Editing a minibinder against a DUF262 domain protein

The target, a DUF262 domain-containing protein from Gammaproteobacteria: MLLEPLNPDIRSVLAQLEDEIDLDPEFQRGDVWNVKKQQLLIDTIMRNWKIPPIFLILNENTFQKEVLDGHQRLRAIQSFYYDKIKFNGELEPFDSELRKLNGMTFSQLPKEFQLRFLRFSLTFYEIRDYNESEPFELFYRLNQNAQLTSAERRNTFLDDQGVRQKS

The starting minibinder, 74 residues long: NDELAQTLFNYARRTLRRFLRSVKNGRFSKKKLEELEKAVRLFFEKFGEDYEKYEEYFDELRDLMDRIYAEIAQ

Predicted starting complex, target first:
Amino acid sequence: MLLEPLNPDIRSVLAQLEDEIDLDPEFQRGDVWNVKKQQLLIDTIMRNWKIPPIFLILNENTFQKEVLDGHQRLRAIQSFYYDKIKFNGELEPFDSELRKLNGMTFSQLPKEFQLRFLRFSLTFYEIRDYNESEPFELFYRLNQNAQLTSAERRNTFLDDQGVRQKS
Amino acid sequence: NDELAQTLFNYARRTLRRFLRSVKNGRFSKKKLEELEKAVRLFFEKFGEDYEKYEEYFDELRDLMDRIYAEIAQ
């Protein structure tokens, strides 16, 4: 199994969703995000924070990239780009710049904010050359290993803030 | 862990459905069947302590496996 890391911007991903990425390769069972949860993701993007990686599987028969994890995140991005949802500028923590965008669709945004959205870098992992159990085991382990390192990350975070620890 | 179980369930279900279609079209791989059986077993092992919470996932994966075996037996 090969796991290829990529960092495409939203503009590139939106283009790929037209003919390269199969967002719903088959009917997906699970919760559909409500508008508030979609708006929270868009707010995270507009703040230039980070969103969780999106995992794709290369289908060797169709050459399509099938979404393993990240369906609702990609749908939220599409929904905002195509004016299906409005920006929520009232989210915490307060940001006076983003507050001014409240209630706007993507098309209504000032150009600088449209470009901020489109230039946001996503984190992708593309999986290929795999047996059918390998993506399952990898994704399970990544979530377990992240849990195991939470205490270690807290210690590293405190070391990075070492001035307060020395107090 | 509902999101993790949901993601892994959707992967397993999607992959089993694709394999079932392959078998119906006369394309059978014993190696792929063994890989899929392993993925389903891993789901049951990792989420089995919460059976009541994930009962619909277990039932659907089990049904898909039964349909695959029935199709192979034809």

The site combined a target helix bearing Phe136, Phe139 and Tyr140, a strand bearing Glu66 and Leu68, and a loop from Pro25 to Gly30. The binder's first helix lay across all three. Its second helix ran along target residues Asn131 to Tyr140, and its third reached target Arg29.

All structures and outcomes here were predicted by computation, not measured. Each mutant was made from the best design so far, called the template, and compared with it.

1. The first mutant combined E3F, L8I, N10M and K38D. Binder Glu3 had grazed target Lys37, Leu8 had met the target's aromatic helix, Asn10 had hydrogen-bonded to the target Arg29 backbone, and Lys38 had touched target Ser133. The set was predicted to lower affinity and was dropped. The model could not place this mutant reliably, so contacts offered no explanation.

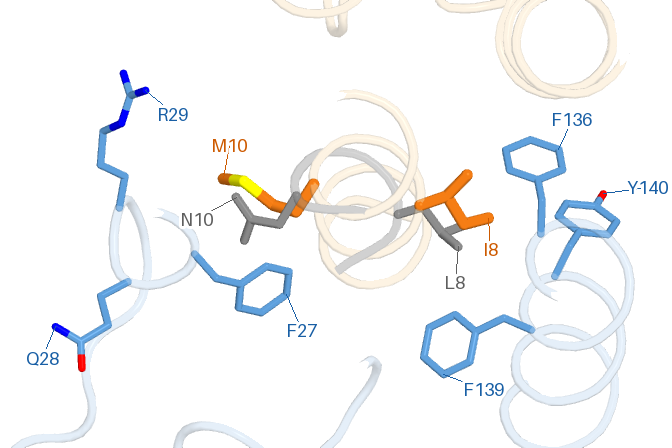
L8I and N10M near target Gln28, Arg29, Phe136 and Phe139, with old side chains gray, new ones orange and target residues blue. Only one of the repeated predictions is pictured each time, with dashes for its possible hydrogen bonds; the description keeps to bonds found in a majority of the models.

2. A39D put an acid in helix 2, where alanine had touched target Ser133. With it installed, the design was modelled as an equivalent binder, and the template stayed. Aspartate also reached target Phe136, but helix 1 lost some packing against target Glu132, perhaps cancelling any gain.

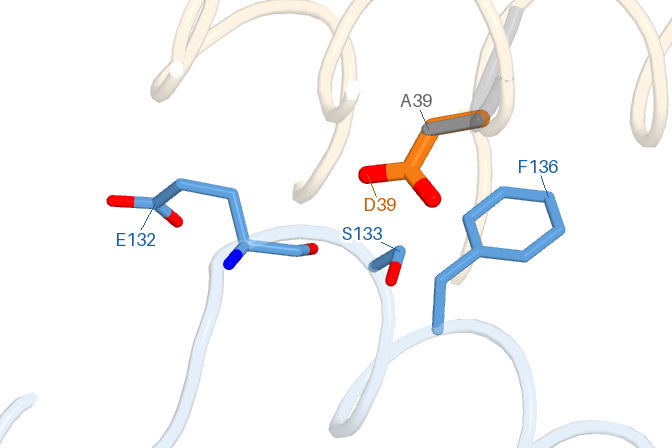
A39D near target Glu132, Ser133 and Phe136, with the old binder laid onto the new pose.

3. Next came L8G, R17K, A39L and K46Y. Binder Leu8 and Lys46 had both touched target Phe136 and Tyr140, with Lys46 also pairing with target Glu137. Binder Arg17 had met target Glu26, and Ala39 target Ser133. In the prediction this mutant outbound the template and replaced it. Binder Gly8 and Lys17 made little contact, but Leu39 and Phe47 gained target Phe136, and Tyr46 lay against both target rings. Fuller hydrophobic cover from helix 2 may have outweighed the lost contacts, though no edit was isolated.

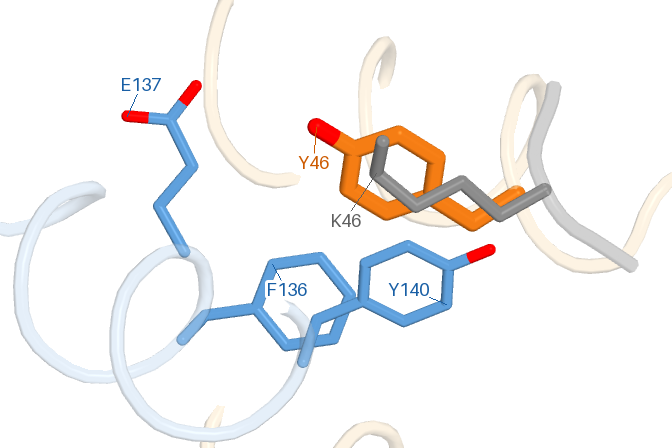
K46Y beside target Phe136, Glu137 and Tyr140.

4. Q6R lengthened a helix 1 residue that had rested on target Asp31. Versus the template, it was predicted to bind about equally well and was not kept. Arginine added contact with target Gly30 and a hydrogen bond to the target Arg29 backbone, perhaps only enough to repay the cost of ordering a flexible side chain.

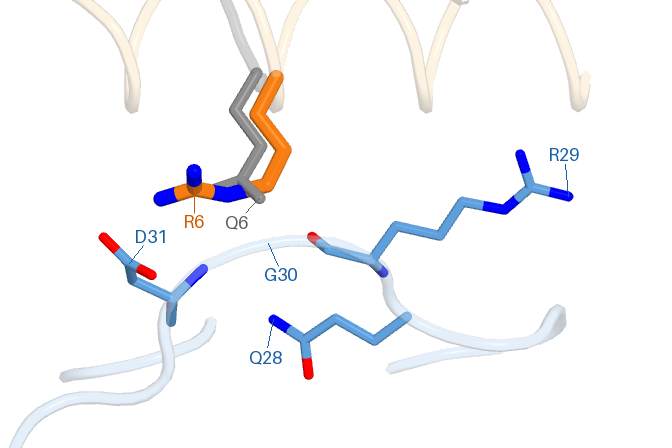
Q6R beside target Arg29, Gly30 and Asp31.

5. R21N shortened a helix 1 residue with no lasting target contact in this template. The edit was computed to preserve affinity and was left behind. Asparagine found no partner either, which probably explains the indifference.

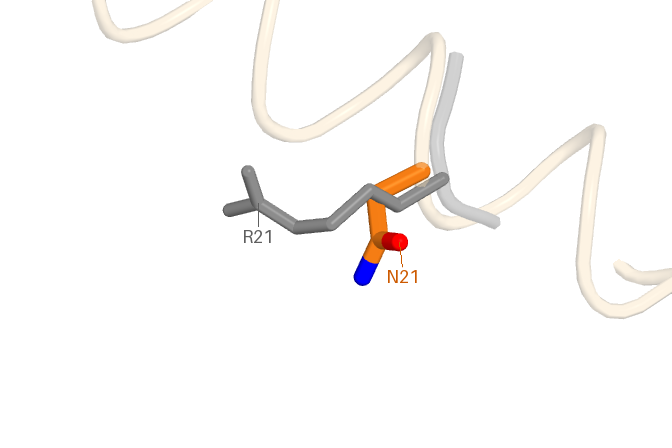
R21N, with no target residue close enough to draw.

6. A5I enlarged another helix 1 residue that had no regular partner on the target. The result was an equivalent binder in the model, so the template stood. Isoleucine also stayed clear of the target, presumably leaving its extra bulk unused.

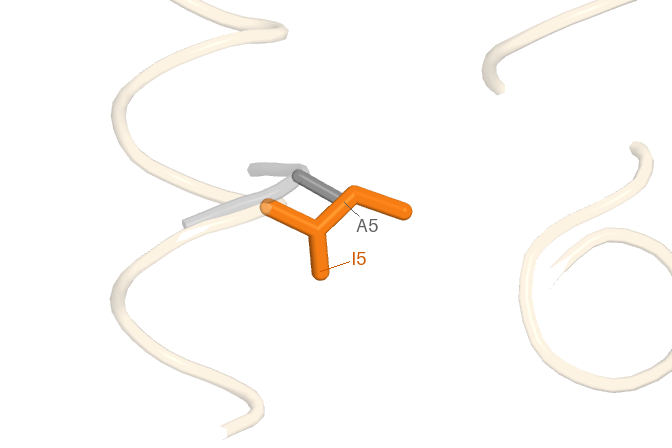
A5I, with no target residue near enough to show.

7. Y11F, Y46F and Y57E changed a tyrosine in each helix. Binder Tyr11 had nestled among target Ile57, Leu68, Pro135 and Phe136 and hydrogen-bonded to the target Glu132 backbone. Binder Tyr46 had touched target Phe136 and Tyr140, while Tyr57 had no steady partner. The mutant was predicted to underperform the template and was discarded. Both phenylalanines kept their hydrophobic contacts and Glu57 grazed target Arg29, but position 11 lost its hydrogen bond, a plausible though unisolated cause.

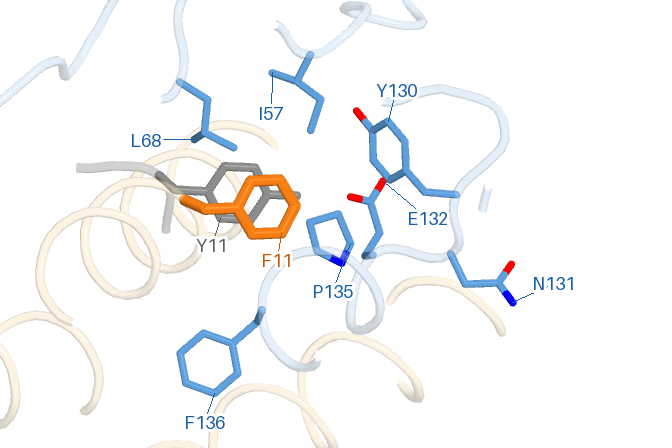
Y11F among target Ile57, Leu68, Glu132, Pro135 and Phe136.

8. L4V, R14F and L36F came together. Binder Leu4 had touched target Phe139, Tyr140 and Asn143, Arg14 had bonded to target Glu66 and the Val67 backbone, and Leu36 had met target Glu132. Predicted binding was worse than the template's, and the edits were dropped. Binder Phe36 kept its partner, but Val4 reached only target Asn143 and Phe14 lost both polar bonds. Either loss could have mattered.

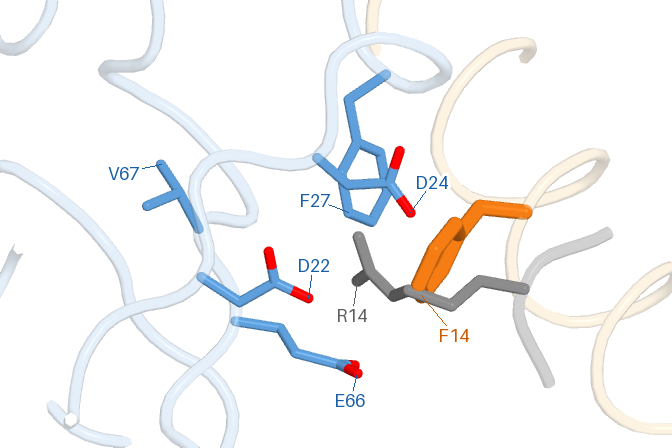
R14F near target Phe27, Glu66 and Val67.

9. A5I returned with Q6I and E35Q. Binder Ala5 had been free of the target, Gln6 had touched target Asp31, and Glu35 had hydrogen-bonded to the backbone of target Glu132, close to its negative charge. The trio was predicted to enhance affinity and became the template. Binder Gln35 kept the hydrogen bond, Ile6 met target Phe27 and Gly30, and Lys38 gained a salt bridge to target Glu137. Relieved repulsion and new packing were likelier contributors than Ile5, which again lacked a partner.

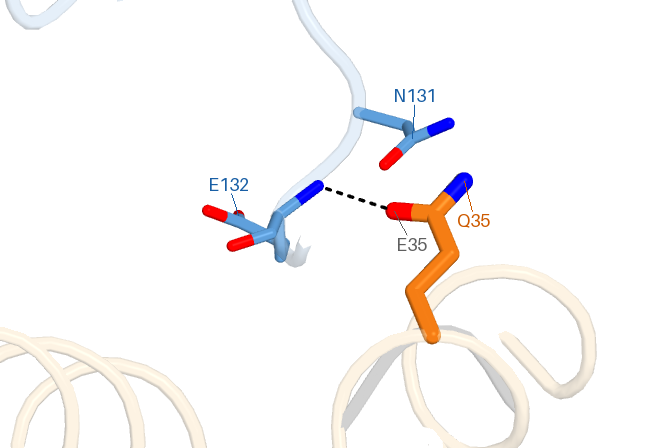
E35Q beside target Asn131 and Glu132.

10. R14N, K32E and Y57R each altered a charge. Binder Arg14 had paired with target Asp22, Asp24 and Glu66, Lys32 had paired with target Glu132, and Tyr57 had brushed target Gln28. The mutant was modelled as an inferior binder and set aside. The pose shifted, with Asn14 making hydrogen bonds in place of salt bridges, Glu32 facing a like charge and Arg57 unpartnered. Removing positive charge beside target acids probably hurt.

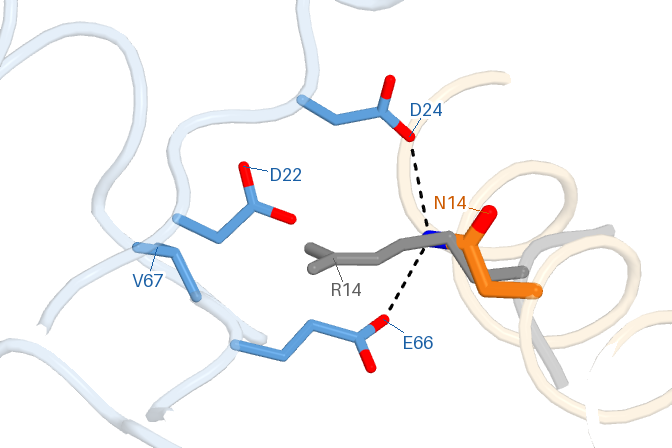
R14N near target Asp22, Asp24 and Glu66.

11. R13M replaced a helix 1 arginine that had hydrogen-bonded to the target Glu26 backbone. With it in place, the binder was predicted to outbind the template, and the edit was carried forward. Methionine settled against target Phe27, as did binder Phe9, while binder Arg14 gained a hydrogen bond to that residue's backbone. A flexible, nonpolar side chain apparently suited this aromatic part of the loop.

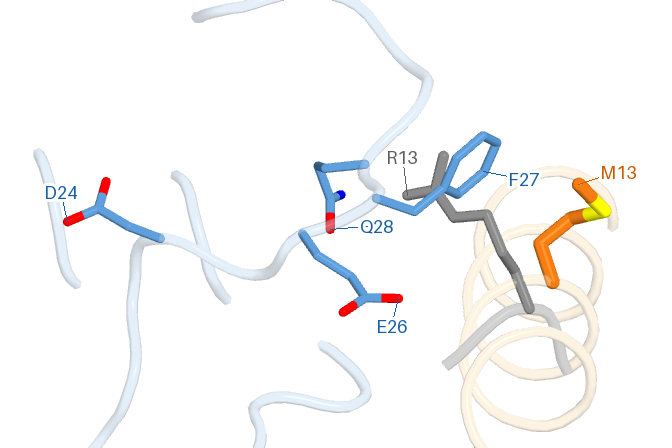
R13M beside target Glu26, Phe27 and Gln28.

12. L42F enlarged a helix 2 leucine that had touched target Phe136 and Glu137. Versus the template, it bound worse in the prediction and was rejected. The new ring kept only Glu137, binder Leu39 and Phe43 also lost target Phe136, and binder Lys38 lost its salt bridge. The bulk seems to have disturbed a snug cluster.

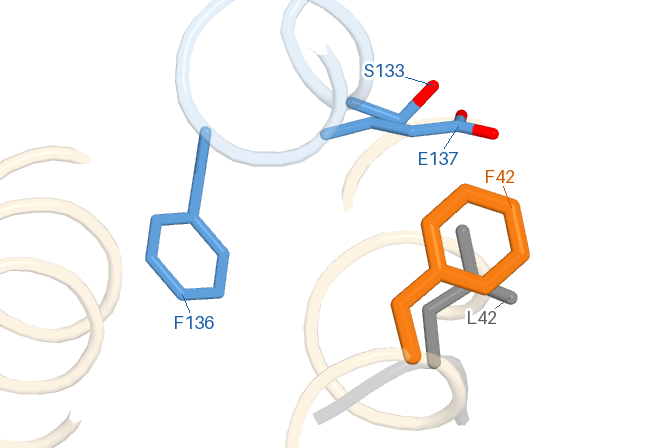
L42F near target Ser133, Phe136 and Glu137.

13. F43H changed the neighboring binder residue, which had also leaned on target Phe136. It was computed to lower affinity, so phenylalanine stayed. Histidine kept that contact, but helix 1 rearranged its packing, with binder Phe9 leaving the target loop. A smaller, more polar ring was probably a poorer match for this hydrophobic patch.

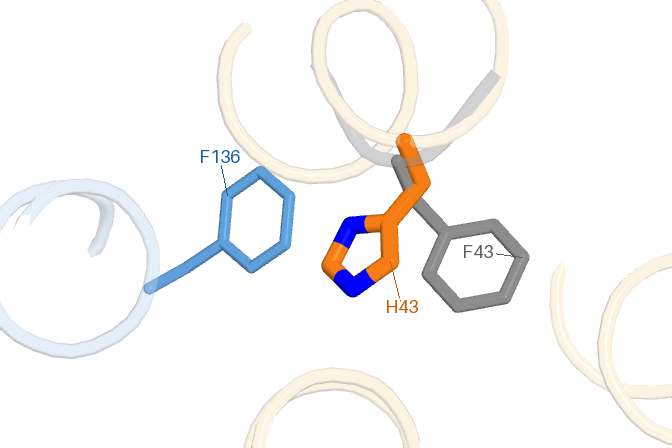
F43H beside target Phe136.

14. R14Q, L39F and Y46P spanned two helices. Binder Arg14 had paired with target Glu66 and hydrogen-bonded to target Phe27, Gln28 and Val67, while Leu39 and Tyr46 had both touched target Phe136. The model gave a far inferior binder, which was discarded. Binder Phe39 kept its partners, but Gln14 touched only target Pro25 and Pro46 lost contact. Proline may also have disrupted helix 2, compounding the lost bonds.

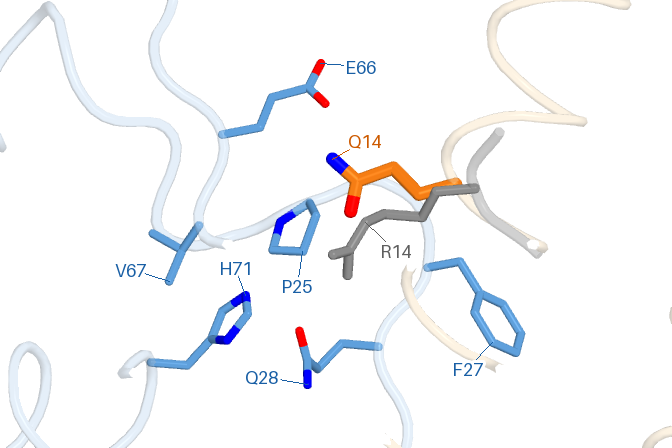
R14Q near target Pro25, Phe27, Gln28, Glu66 and Val67.

15. R14N was combined with R21K, Q35L and Y57D. Binder Arg14 had linked the target's loop and strand, Arg21 had paired with target Glu26, Gln35 had bonded to the target Glu132 backbone, and Tyr57 had touched target Arg29. The mutant was predicted to fall far short of the template and was dropped. Binder Lys21 kept its salt bridge and Asp57 gained one, but Asn14 held only target Phe27 and Leu35 lost its hydrogen bond. Those losses probably dominated.

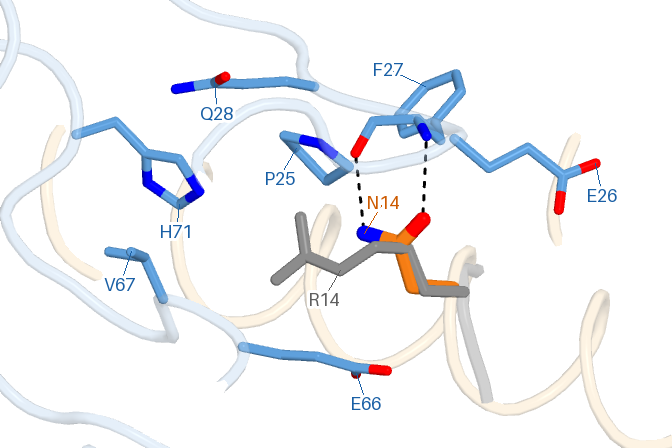
R14N near target Phe27, Gln28, Glu66 and Val67.

16. L4N, R18N and E60Y followed. Binder Leu4 had rested on the target's aromatic helix, while Arg18 and Glu60 had formed salt bridges with target Glu66 and Arg29, respectively. Predicted binding was far worse, and the template stayed. Both bridges vanished, Asn4 lost target Tyr140, and binder Asn10 lost its hydrogen bond to the target loop. The damage was plausibly cumulative.

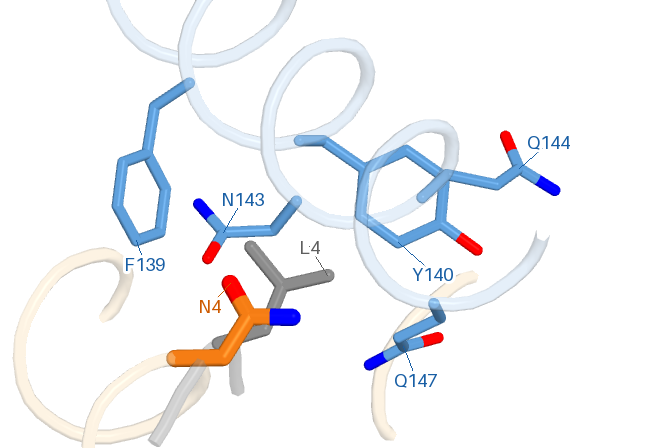
L4N near target Phe139, Tyr140 and Asn143.

17. R14L changed only the binder arginine that had linked target Glu66 and Val67 with the Phe27 loop. It was predicted to lower affinity and was not kept. Leucine touched target Pro25 and Glu26 but could form none of arginine's side-chain bonds. This suggests that charge and reach mattered here, consistent with every other replacement at this position.

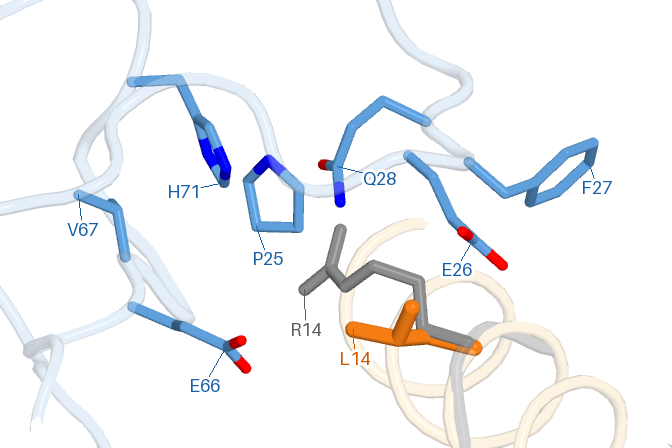
R14L near target Pro25, Glu26, Phe27 and Glu66.

18. F9Q, K31E, K38E and E56D made the binder more acidic. Binder Phe9 had touched target Phe27 and Arg29, Lys31 had no partner, and Lys38 and Glu56 had paired with target Glu137 and Arg29, respectively. The mutant was modelled as a far inferior binder and rejected. Binder Asp56 kept its bridge and Glu31 stayed free, but Gln9 left the loop and Glu38 lost its pairing. Both losses, along with more negative charge near an acidic site, may have contributed.

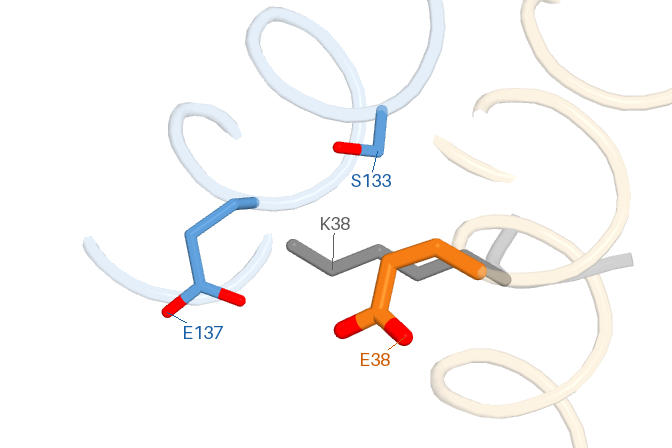
K38E beside target Ser133 and Glu137.

The best design was mutant 11, carrying A5I, Q6I, L8G, R13M, R17K, E35Q, A39L and K46Y. It was predicted to bind far better than the start, with a confidently modelled interface.

Its sequence: NDELIITGFNYAMRTLKRFLRSVKNGRFSKKKLEQLEKLVRLFFEYFGEDYEKYEEYFDELRDLMDRIYAEIAQ

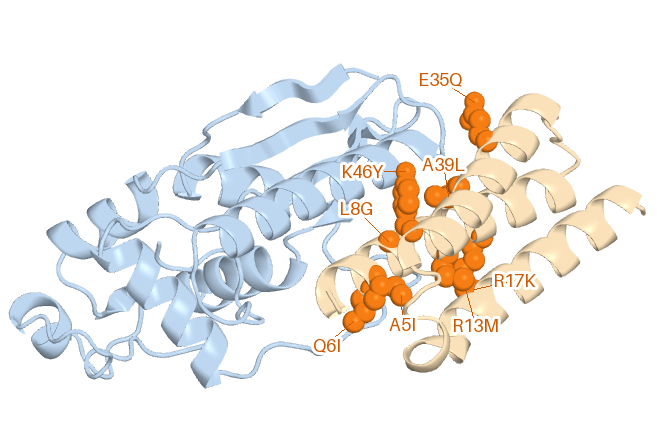
The final complex, with the target pale blue, the binder pale orange and side chains that differ from the start as orange spheres.

The predictions favor hydrophobic cover for the target's aromatic helix, supplied by binder Leu4, Tyr11, Leu39, Leu42, Phe43, Tyr46 and Phe47. They also favor nonpolar partners for target Phe27, here binder Phe9 and Met13. Among the polar contacts, the clearest preference is for arginine at binder position 14, reaching target Glu66 and the nearby backbone. Grouped edits suggest, less firmly, keeping binder Tyr11 and a neutral Gln35 as hydrogen-bond donors to the target Glu132 backbone. They likewise point to positive residues at binder positions 18, 32 and 38, and an acid at 60 facing target Arg29.

The changes to avoid, by these predictions, are a bulky ring at binder position 42, a polar ring at 43 and the loss of Arg14. Proline in helix 2, a smaller or polar residue at position 4, and acids facing target Glu132 or Glu137 are probably best avoided too.